Q: The target is a bacterial PTS sugar transporter subunit IIA, with this sequence: MNQSELSRYFSEHLFIAQLKAKNKEQAISELLDLFVKEKYIRNREIVLEMLHQREKLGSTGIGKGVAIPHGRTTAASNVLIAFGKSEAGINFDAIDGKPVHLFFMVIAPPNDEGNTYLPILGALVTLLNEKNNRDKLAKVKSFAEFLPIITGE

The starting design is a 68-residue minibinder: SKMKKLIKAVRKKLEKFPSGDPSNTIIIEEIVFIPDEEEFEKAVREYLGQYLTDDELDELIDFVKKIR

Structure prediction before any mutation:
Amino acid sequence: MNQSELSRYFSEHLFIAQLKAKNKEQAISELLDLFVKEKYIRNREIVLEMLHQREKLGSTGIGKGVAIPHGRTTAASNVLIAFGKSEAGINFDAIDGKPVHLFFMVIAPPNDEGNTYLPILGALVTLLNEKNNRDKLAKVKSFAEFLPIITGE
Amino acid sequence: SKMKKLIKAVRKKLEKFPSGDPSNTIIIEEIVFIPDEEEFEKAVREYLGQYLTDDELDELIDFVKKIR
Repeated sequence: MNQSELSRYFSEHLFIAQLKAKNKEQAISELLDLFVKEKYIRNREIVLEMLHQREKLGSTGIGKGVAIPHGRTTAASNVLIAFGKSEAGINFDAIDGKPVHLFFMVIAPPNDEGNTYLPILGALVTLLNEKNNRDKLAKVKSFAEFLPIITGE
Repeated sequence: SKMKKLIKAVRKKLEKFPSGDPSNTIIIEEIVFIPDEEEFEKAVREYLGQYLTDDELDELIDFVKKIR
């Protein structure tokens, strides 16, 4: 999956330029609430518990200031990605022990129809491994500024 | 739990590879629970092949098959 294809899974309604969250649980809650508000998920508490159980298996804070909290649910009909940024950083128990500033929450259906979930996760990791992309993302203030970075423009 | 132990063991294995990047752990952690061994192997090579050498991929696949 290339970067231009990845942009389809974002929305201005799944975007927070500055998270209010101060800790890991608040960050997951704040991002999940975007999906709830937009009616992409129906049962918030079941999905929240699943996300917490995923975190307990191994932190989704992948290092370099990035976290990709994710999960599959029957409440989702397609894959969607929420973005959130914390200028101060949040202790997310990341694998490198550093605060997380850039959050990409991925909510997906339980099936692999179209083979989209793993390719999306792979494309996110590839994009976020580039320091230049992380530096640009750290400066965004709006979805209009955000989307060109995802597309590679 | 068995799942938590499996993920912890896989993270430790990845940390030992010279080509390993800790940020790649998220991908293998989604793949490690694929029950079909052929599907699992294909996924490892497709999504981790750009990060790990062929020898490292082989070693990772064999390791996971033995412990799950």

How does it sit on the target?

A: All the structures and binding effects here are computed predictions, not experimental measurements. The binder's second helix lies across the site, setting Ile26, Ile27 and Ile31 against a largely hydrophobic surface, while its Glu29 and Glu30 form salt bridges with target Arg54. The first helix rests on the target from Leu57 to Ser59, and the third reaches target Leu118, Pro119 and Thr126. Each trial is compared with the reference, meaning the best design so far.

Q: Could glutamate in place of the binder's Lys42 boost predicted binding?

A: No, binding is expected to stay level. Neither side chain keeps in touch with the target from this spot on the third helix, which may be why reversing the charge matters so little. Lys42 stays.

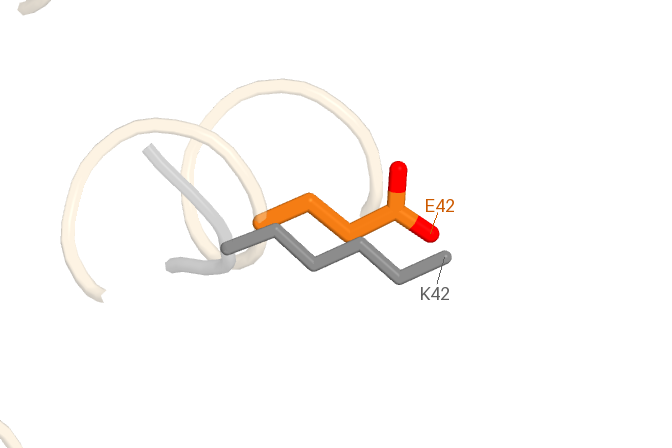
Glutamate (orange) in place of Lys42 (gray), with no target residue, blue in other close-ups, near enough to draw. These views use one predicted model apiece and draw its polar contacts as dashes; only those that persist from model to model count as bonds in the text.

Q: Which direction does binding move with leucine in place of Ile27?

A: Upward, in the prediction, and this variant becomes the reference. Leucine keeps isoleucine's contacts with target Leu121 and Val125 and adds Gly122, although binder Lys4 slips off target Leu57. Branching farther from the backbone may let leucine settle into the space that glycine leaves on the target helix.

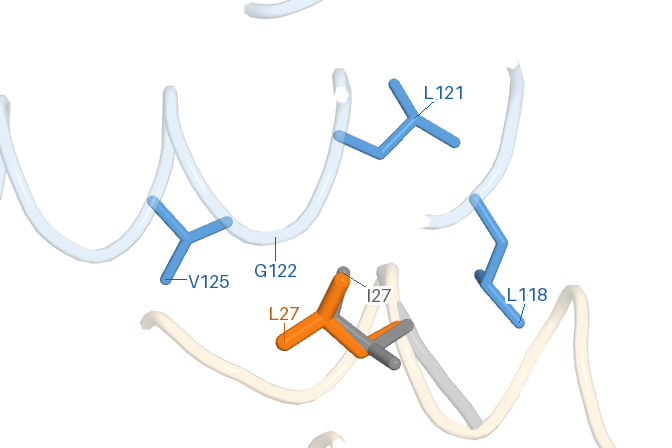
Leucine in place of Ile27, with target Leu118, Leu121, Gly122 and Val125.

Q: Is the variant with leucine in place of Tyr47 worth synthesizing, judging by predicted binding?

A: No, it is predicted to bind worse. From the third helix, tyrosine covers target Leu118 and Pro119, whereas leucine reaches only Leu118. The broad ring seems better at spanning this patch, and Tyr47 stays.

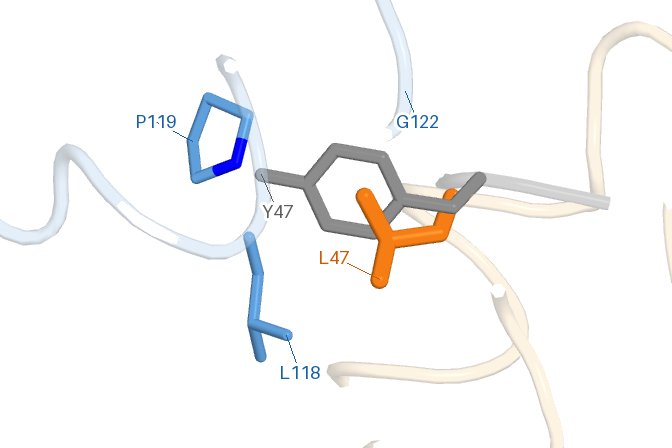
Leucine in place of Tyr47, with target Leu118, Pro119 and Gly122.

Q: Tell me if aspartate in place of Glu29 compromises predicted binding.

A: It doesn't; it is predicted to strengthen it. The shorter acid keeps the salt bridge to target Arg54 and also nestles against that residue. Elsewhere, binder Ile26 gains target Thr60 and binder Lys4 regains target Leu57. A closer fit may outweigh the apparent costs: binder Arg11 nears the like charge of Arg54, and binder Glu30 loses its packing against target His70. The reference now carries Leu27 and Asp29.

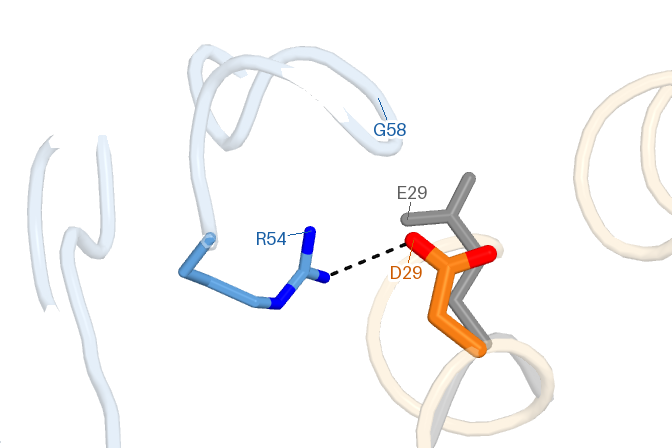
Aspartate in place of Glu29, with target Arg54 and Gly58.

Q: If we introduce leucine in place of Phe17, should we expect the binder to improve?

A: No, expect no meaningful change. This binder loop position has no lasting contact with the target, whichever hydrophobic side chain it holds. Phe17 is retained.

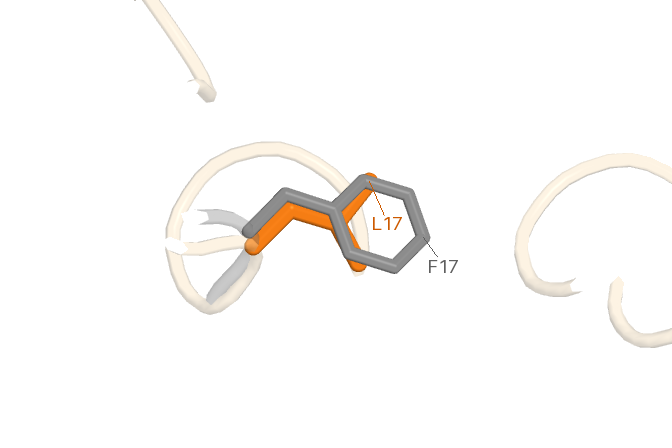
Leucine in place of Phe17, with no target residue close enough to show.

Q: For binding, is glycine in place of Ile31 a gain, a loss or neutral?

A: A large predicted loss. Isoleucine leans on target Leu118, and glycine has no side chain to do so. Binder Glu30 picks up packing against target Leu118 and His70, but binder Ile26 loses target Thr60. Both the missing hydrophobic cover and glycine's tendency to loosen a helix could contribute.

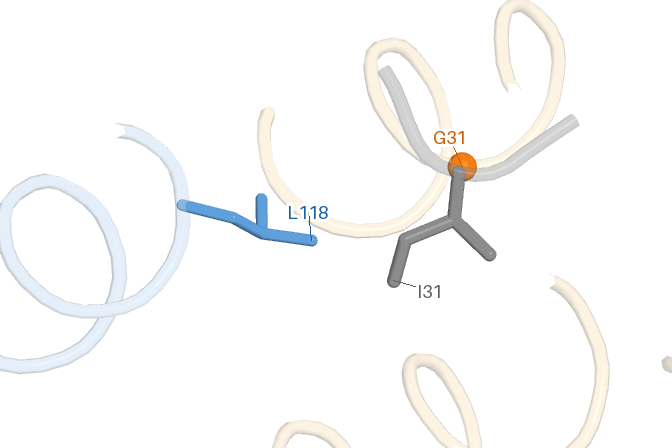
Glycine in place of Ile31, with target Leu118.

Q: Could tyrosine in place of Gln50 tighten the binder's modelled hold?

A: No, it is predicted to reduce binding. In the reference, this third-helix glutamine forms a hydrogen bond with target Thr126, while tyrosine finds no stable contact. The rigid ring presumably cannot put its hydroxyl where the flexible amide sits.

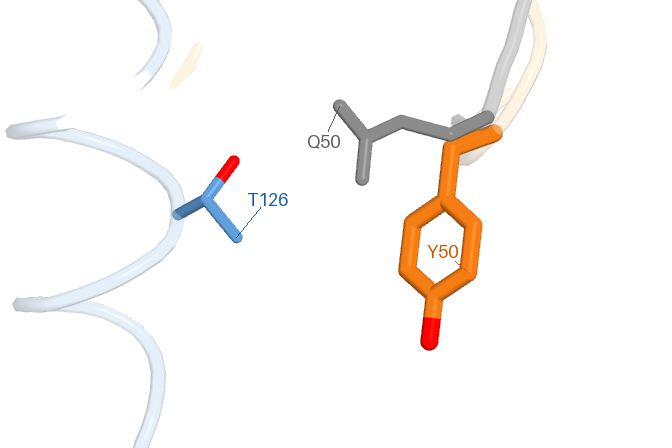
Tyrosine in place of Gln50, with target Thr126.

Q: Which way does binding go with tryptophan in place of Arg11?

A: Sharply downward, as modelled. Arginine extends from the first helix to a target loop, lying against Gly58 and hydrogen bonding to the backbone of Ser59. Tryptophan loses that hold. It also removes a positive charge near target Arg54, and binder Glu30 gains target Tyr117, but neither appears to compensate.

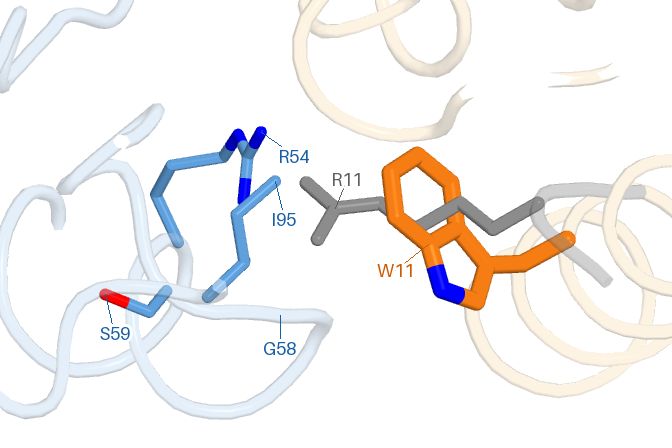
Tryptophan in place of Arg11, with target Arg54, Gly58, Ser59 and Ile95.

Q: Is phenylalanine in place of Ile7 worth making if my goal is higher predicted affinity?

A: No, it is expected to bind far worse. Either residue touches target Leu57, but with phenylalanine, binder Arg11 lets go of target Gly58 and Ser59, and binder Ile26 leaves target Val125. Although binder Glu30 gains packing against target His70 and Tyr117, the pattern suggests that extra bulk on the first helix disturbs the fit well beyond the mutation.

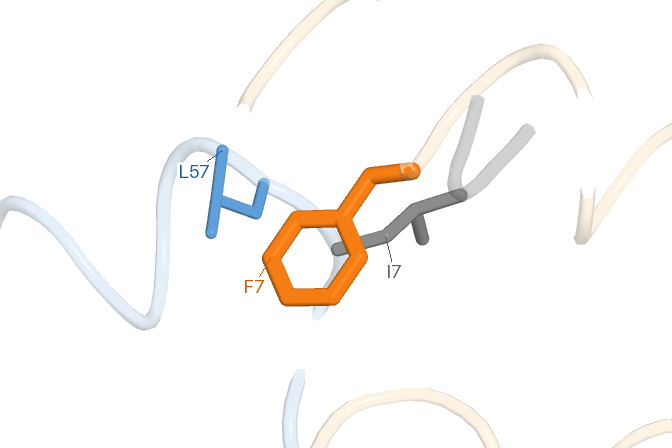
Phenylalanine in place of Ile7, with target Leu57.

Q: Is phenylalanine in place of Tyr51 expected to compromise binding?

A: Yes, predicted binding is compromised. The mutation removes just the hydroxyl, and with it the hydrogen bond to target Thr126. The remaining ring only grazes target Val125, Thr126 and Asn129, so this third-helix position seems to contribute through its polar tip.

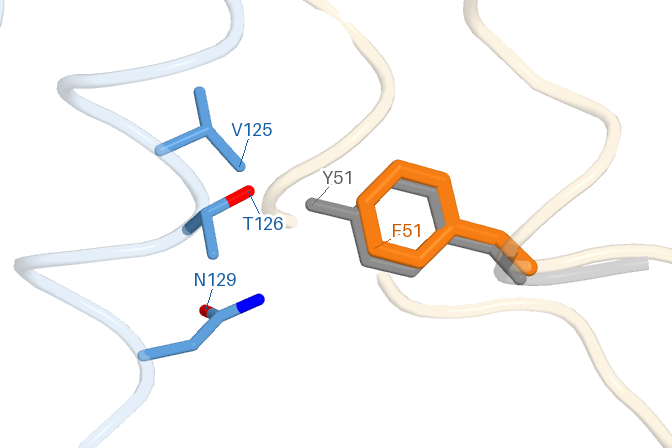
Phenylalanine in place of Tyr51, with target Val125, Thr126 and Asn129.

Q: Should we expect an improvement from tyrosine in place of Ser23?

A: No, expect about the same binding. Serine, early in the second helix, touches target Ile62 and hydrogen bonds to Asn129. Tyrosine spreads across target Ile62, Gly63, Lys64, Val66, Val125, Leu128 and Asn129, and bonds to the Gly63 backbone instead. The contacts do not explain why this wider footprint brings no benefit. Ser23 stays.

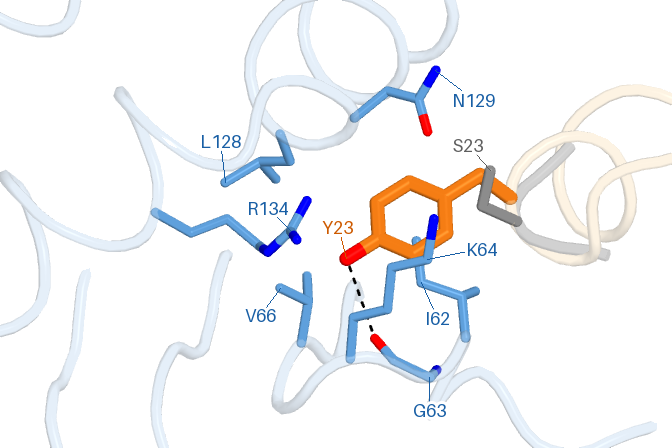
Tyrosine in place of Ser23, with target residues including Ile62, Gly63, Lys64 and Asn129.

Q: Label glutamine in place of Leu27 as a gain, a loss or neutral for binding.

A: A loss, and predicted to be a large one. Glutamine still meets target Gly122 but gives up Leu121 and Val125. Binder Ile26 also loses target Ile68, while binder Glu30 gains packing against target His70 and Leu118. A polar amide probably suits this greasy patch much less than leucine or isoleucine does.

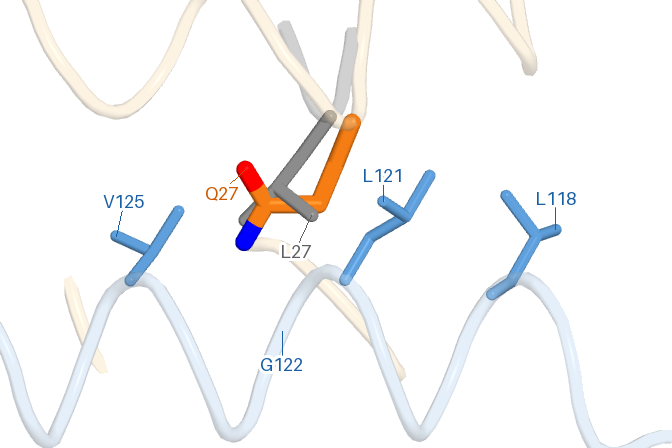
Glutamine in place of Leu27, with target Leu118, Leu121, Gly122 and Val125.

Q: Could glutamine in place of Ile26 boost computed binding?

A: No, it is predicted to reduce it greatly. Isoleucine sits among target Thr60, Ile62, Ile68, His70 and Val125. Glutamine keeps only Ile62 of these and picks up target Ile95. Neighbouring contacts rearrange too: binder Arg11 loses target Gly58, for example, and binder Asn24 gains a hydrogen bond to target Asn129. The pocket appears to need a nonpolar occupant.

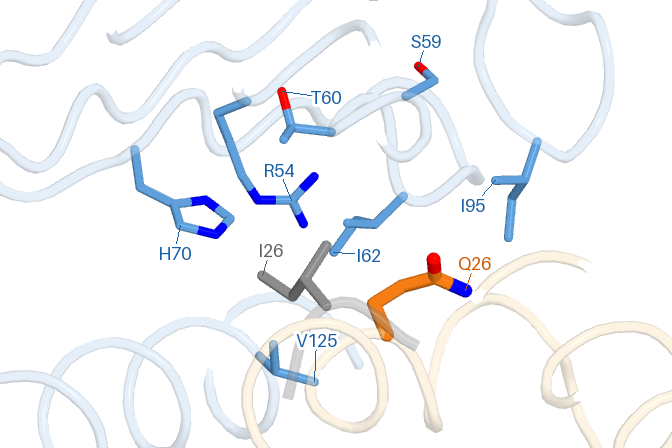
Glutamine in place of Ile26, with target residues including Thr60, Ile62, His70, Ile95 and Val125.

Q: Which direction does binding move with leucine in place of Asn24?

A: Strongly upward, by prediction, so Leu24 joins Leu27 and Asp29 in the reference. Asparagine only brushes target Val125, and leucine has no persistent target contact, though binder Thr25 now meets target Ile95. That hardly explains so large an effect. Leucine favors helices more than asparagine does and may steady the second helix, but this is an inference.

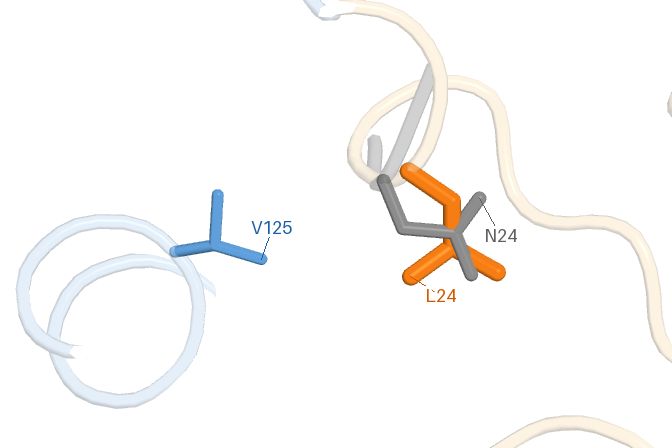
Leucine in place of Asn24, with target Val125.

Q: Is a variant with methionine in place of Pro22 worth synthesizing?

A: No, it is predicted to bind worse than the new reference. Both residues rest against target Ile95, but binder Lys4 loses a hydrogen bond that it makes to the backbone of target Lys56 in the reference. The local contacts offer no explanation; perhaps proline's rigidity helps set the start of the second helix.

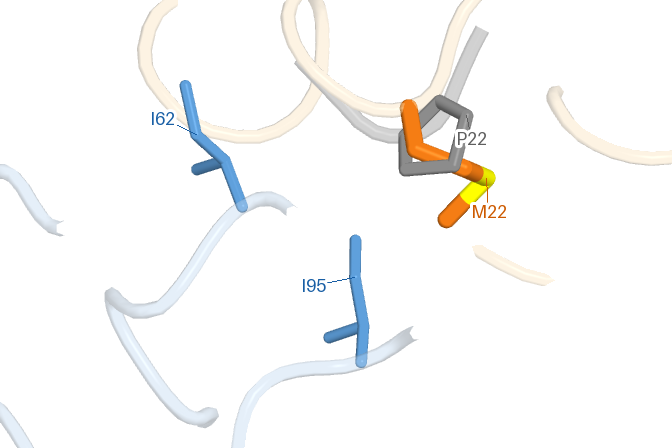
Methionine in place of Pro22, with target Ile62 and Ile95.

Q: Tell me if isoleucine in place of Arg11 compromises predicted binding.

A: Yes, binding is expected to suffer. Isoleucine merely skims target Arg54, Leu57 and Gly58, and its side chain cannot hydrogen bond to Ser59. Among other shifts, binder Met3 leaves target Leu57 and binder Asp21 loses its salt bridge to target Lys64, while new hydrogen bonds form to target Gln53 and Arg54. As with tryptophan, a hydrophobic residue seems unable to replace arginine's reach and hydrogen bonding.

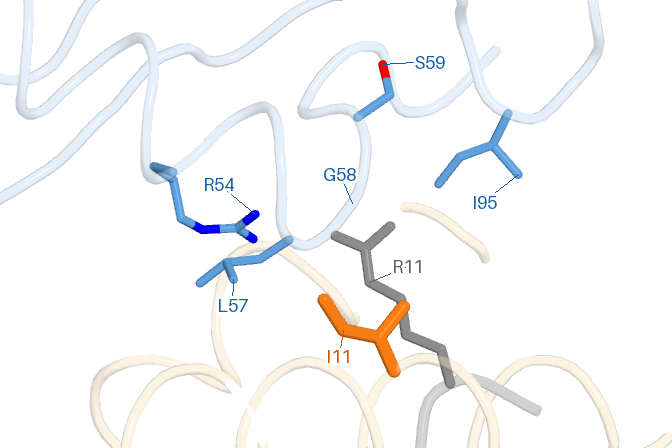
Isoleucine in place of Arg11, with target Arg54, Leu57, Gly58, Ser59 and Ile95.

Q: If we put serine in place of Thr25, should the binder improve?

A: No, expect no real change. Without threonine's methyl group, this second-helix residue makes only glancing contact with target Ile95. That suggests the Ile95 contact is not the main source of the predicted gain from Leu24. Thr25 stays.

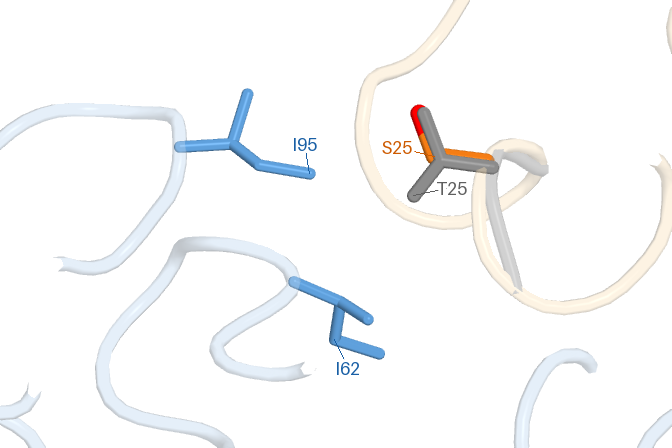
Serine in place of Thr25, with target Ile62 and Ile95.

Q: Which design comes out best overall?

A: The one with leucine in place of Asn24, leucine in place of Ile27 and aspartate in place of Glu29. It is predicted to bind far better than the starting design, and its interface is modelled with confidence.

Its sequence is: SKMKKLIKAVRKKLEKFPSGDPSLTILIDEIVFIPDEEEFEKAVREYLGQYLTDDELDELIDFVKKIR

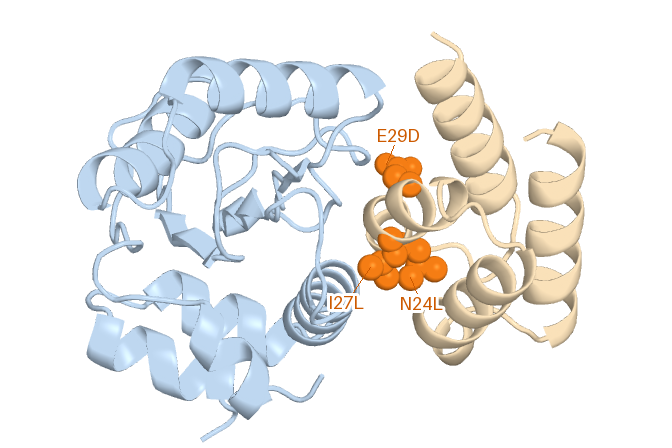
The whole final complex, with the target pale blue, the binder pale orange, and binder Leu24, Leu27 and Asp29 as orange spheres.

Q: What does this target want from a binder?

A: The predictions favor a helix with a hydrophobic face: Ile26 in the pocket around target Ile62, Ile68 and His70, Leu27 over target Leu121, Gly122 and Val125, and Ile31 against target Leu118. On the same helix they prefer the shorter acid at position 29, paired with target Arg54, proline at 22, and leucine at 24, even without a direct contact.

On the binder's flanking helices, they favor Ile7 against target Leu57, Arg11 reaching the backbone of target Ser59, the Tyr47 ring over target Leu118 and Pro119, and hydrogen bonds from Gln50 and Tyr51 to target Thr126.

They argue most strongly against polar glutamine at binder positions 26 and 27, glycine at 31, and bulky aromatics at 7 and 11. The mutations tried at 17, 23, 25 and 42 leave predicted binding about level, and tyrosine at 23 shows that touching more of the target does not by itself make a better design.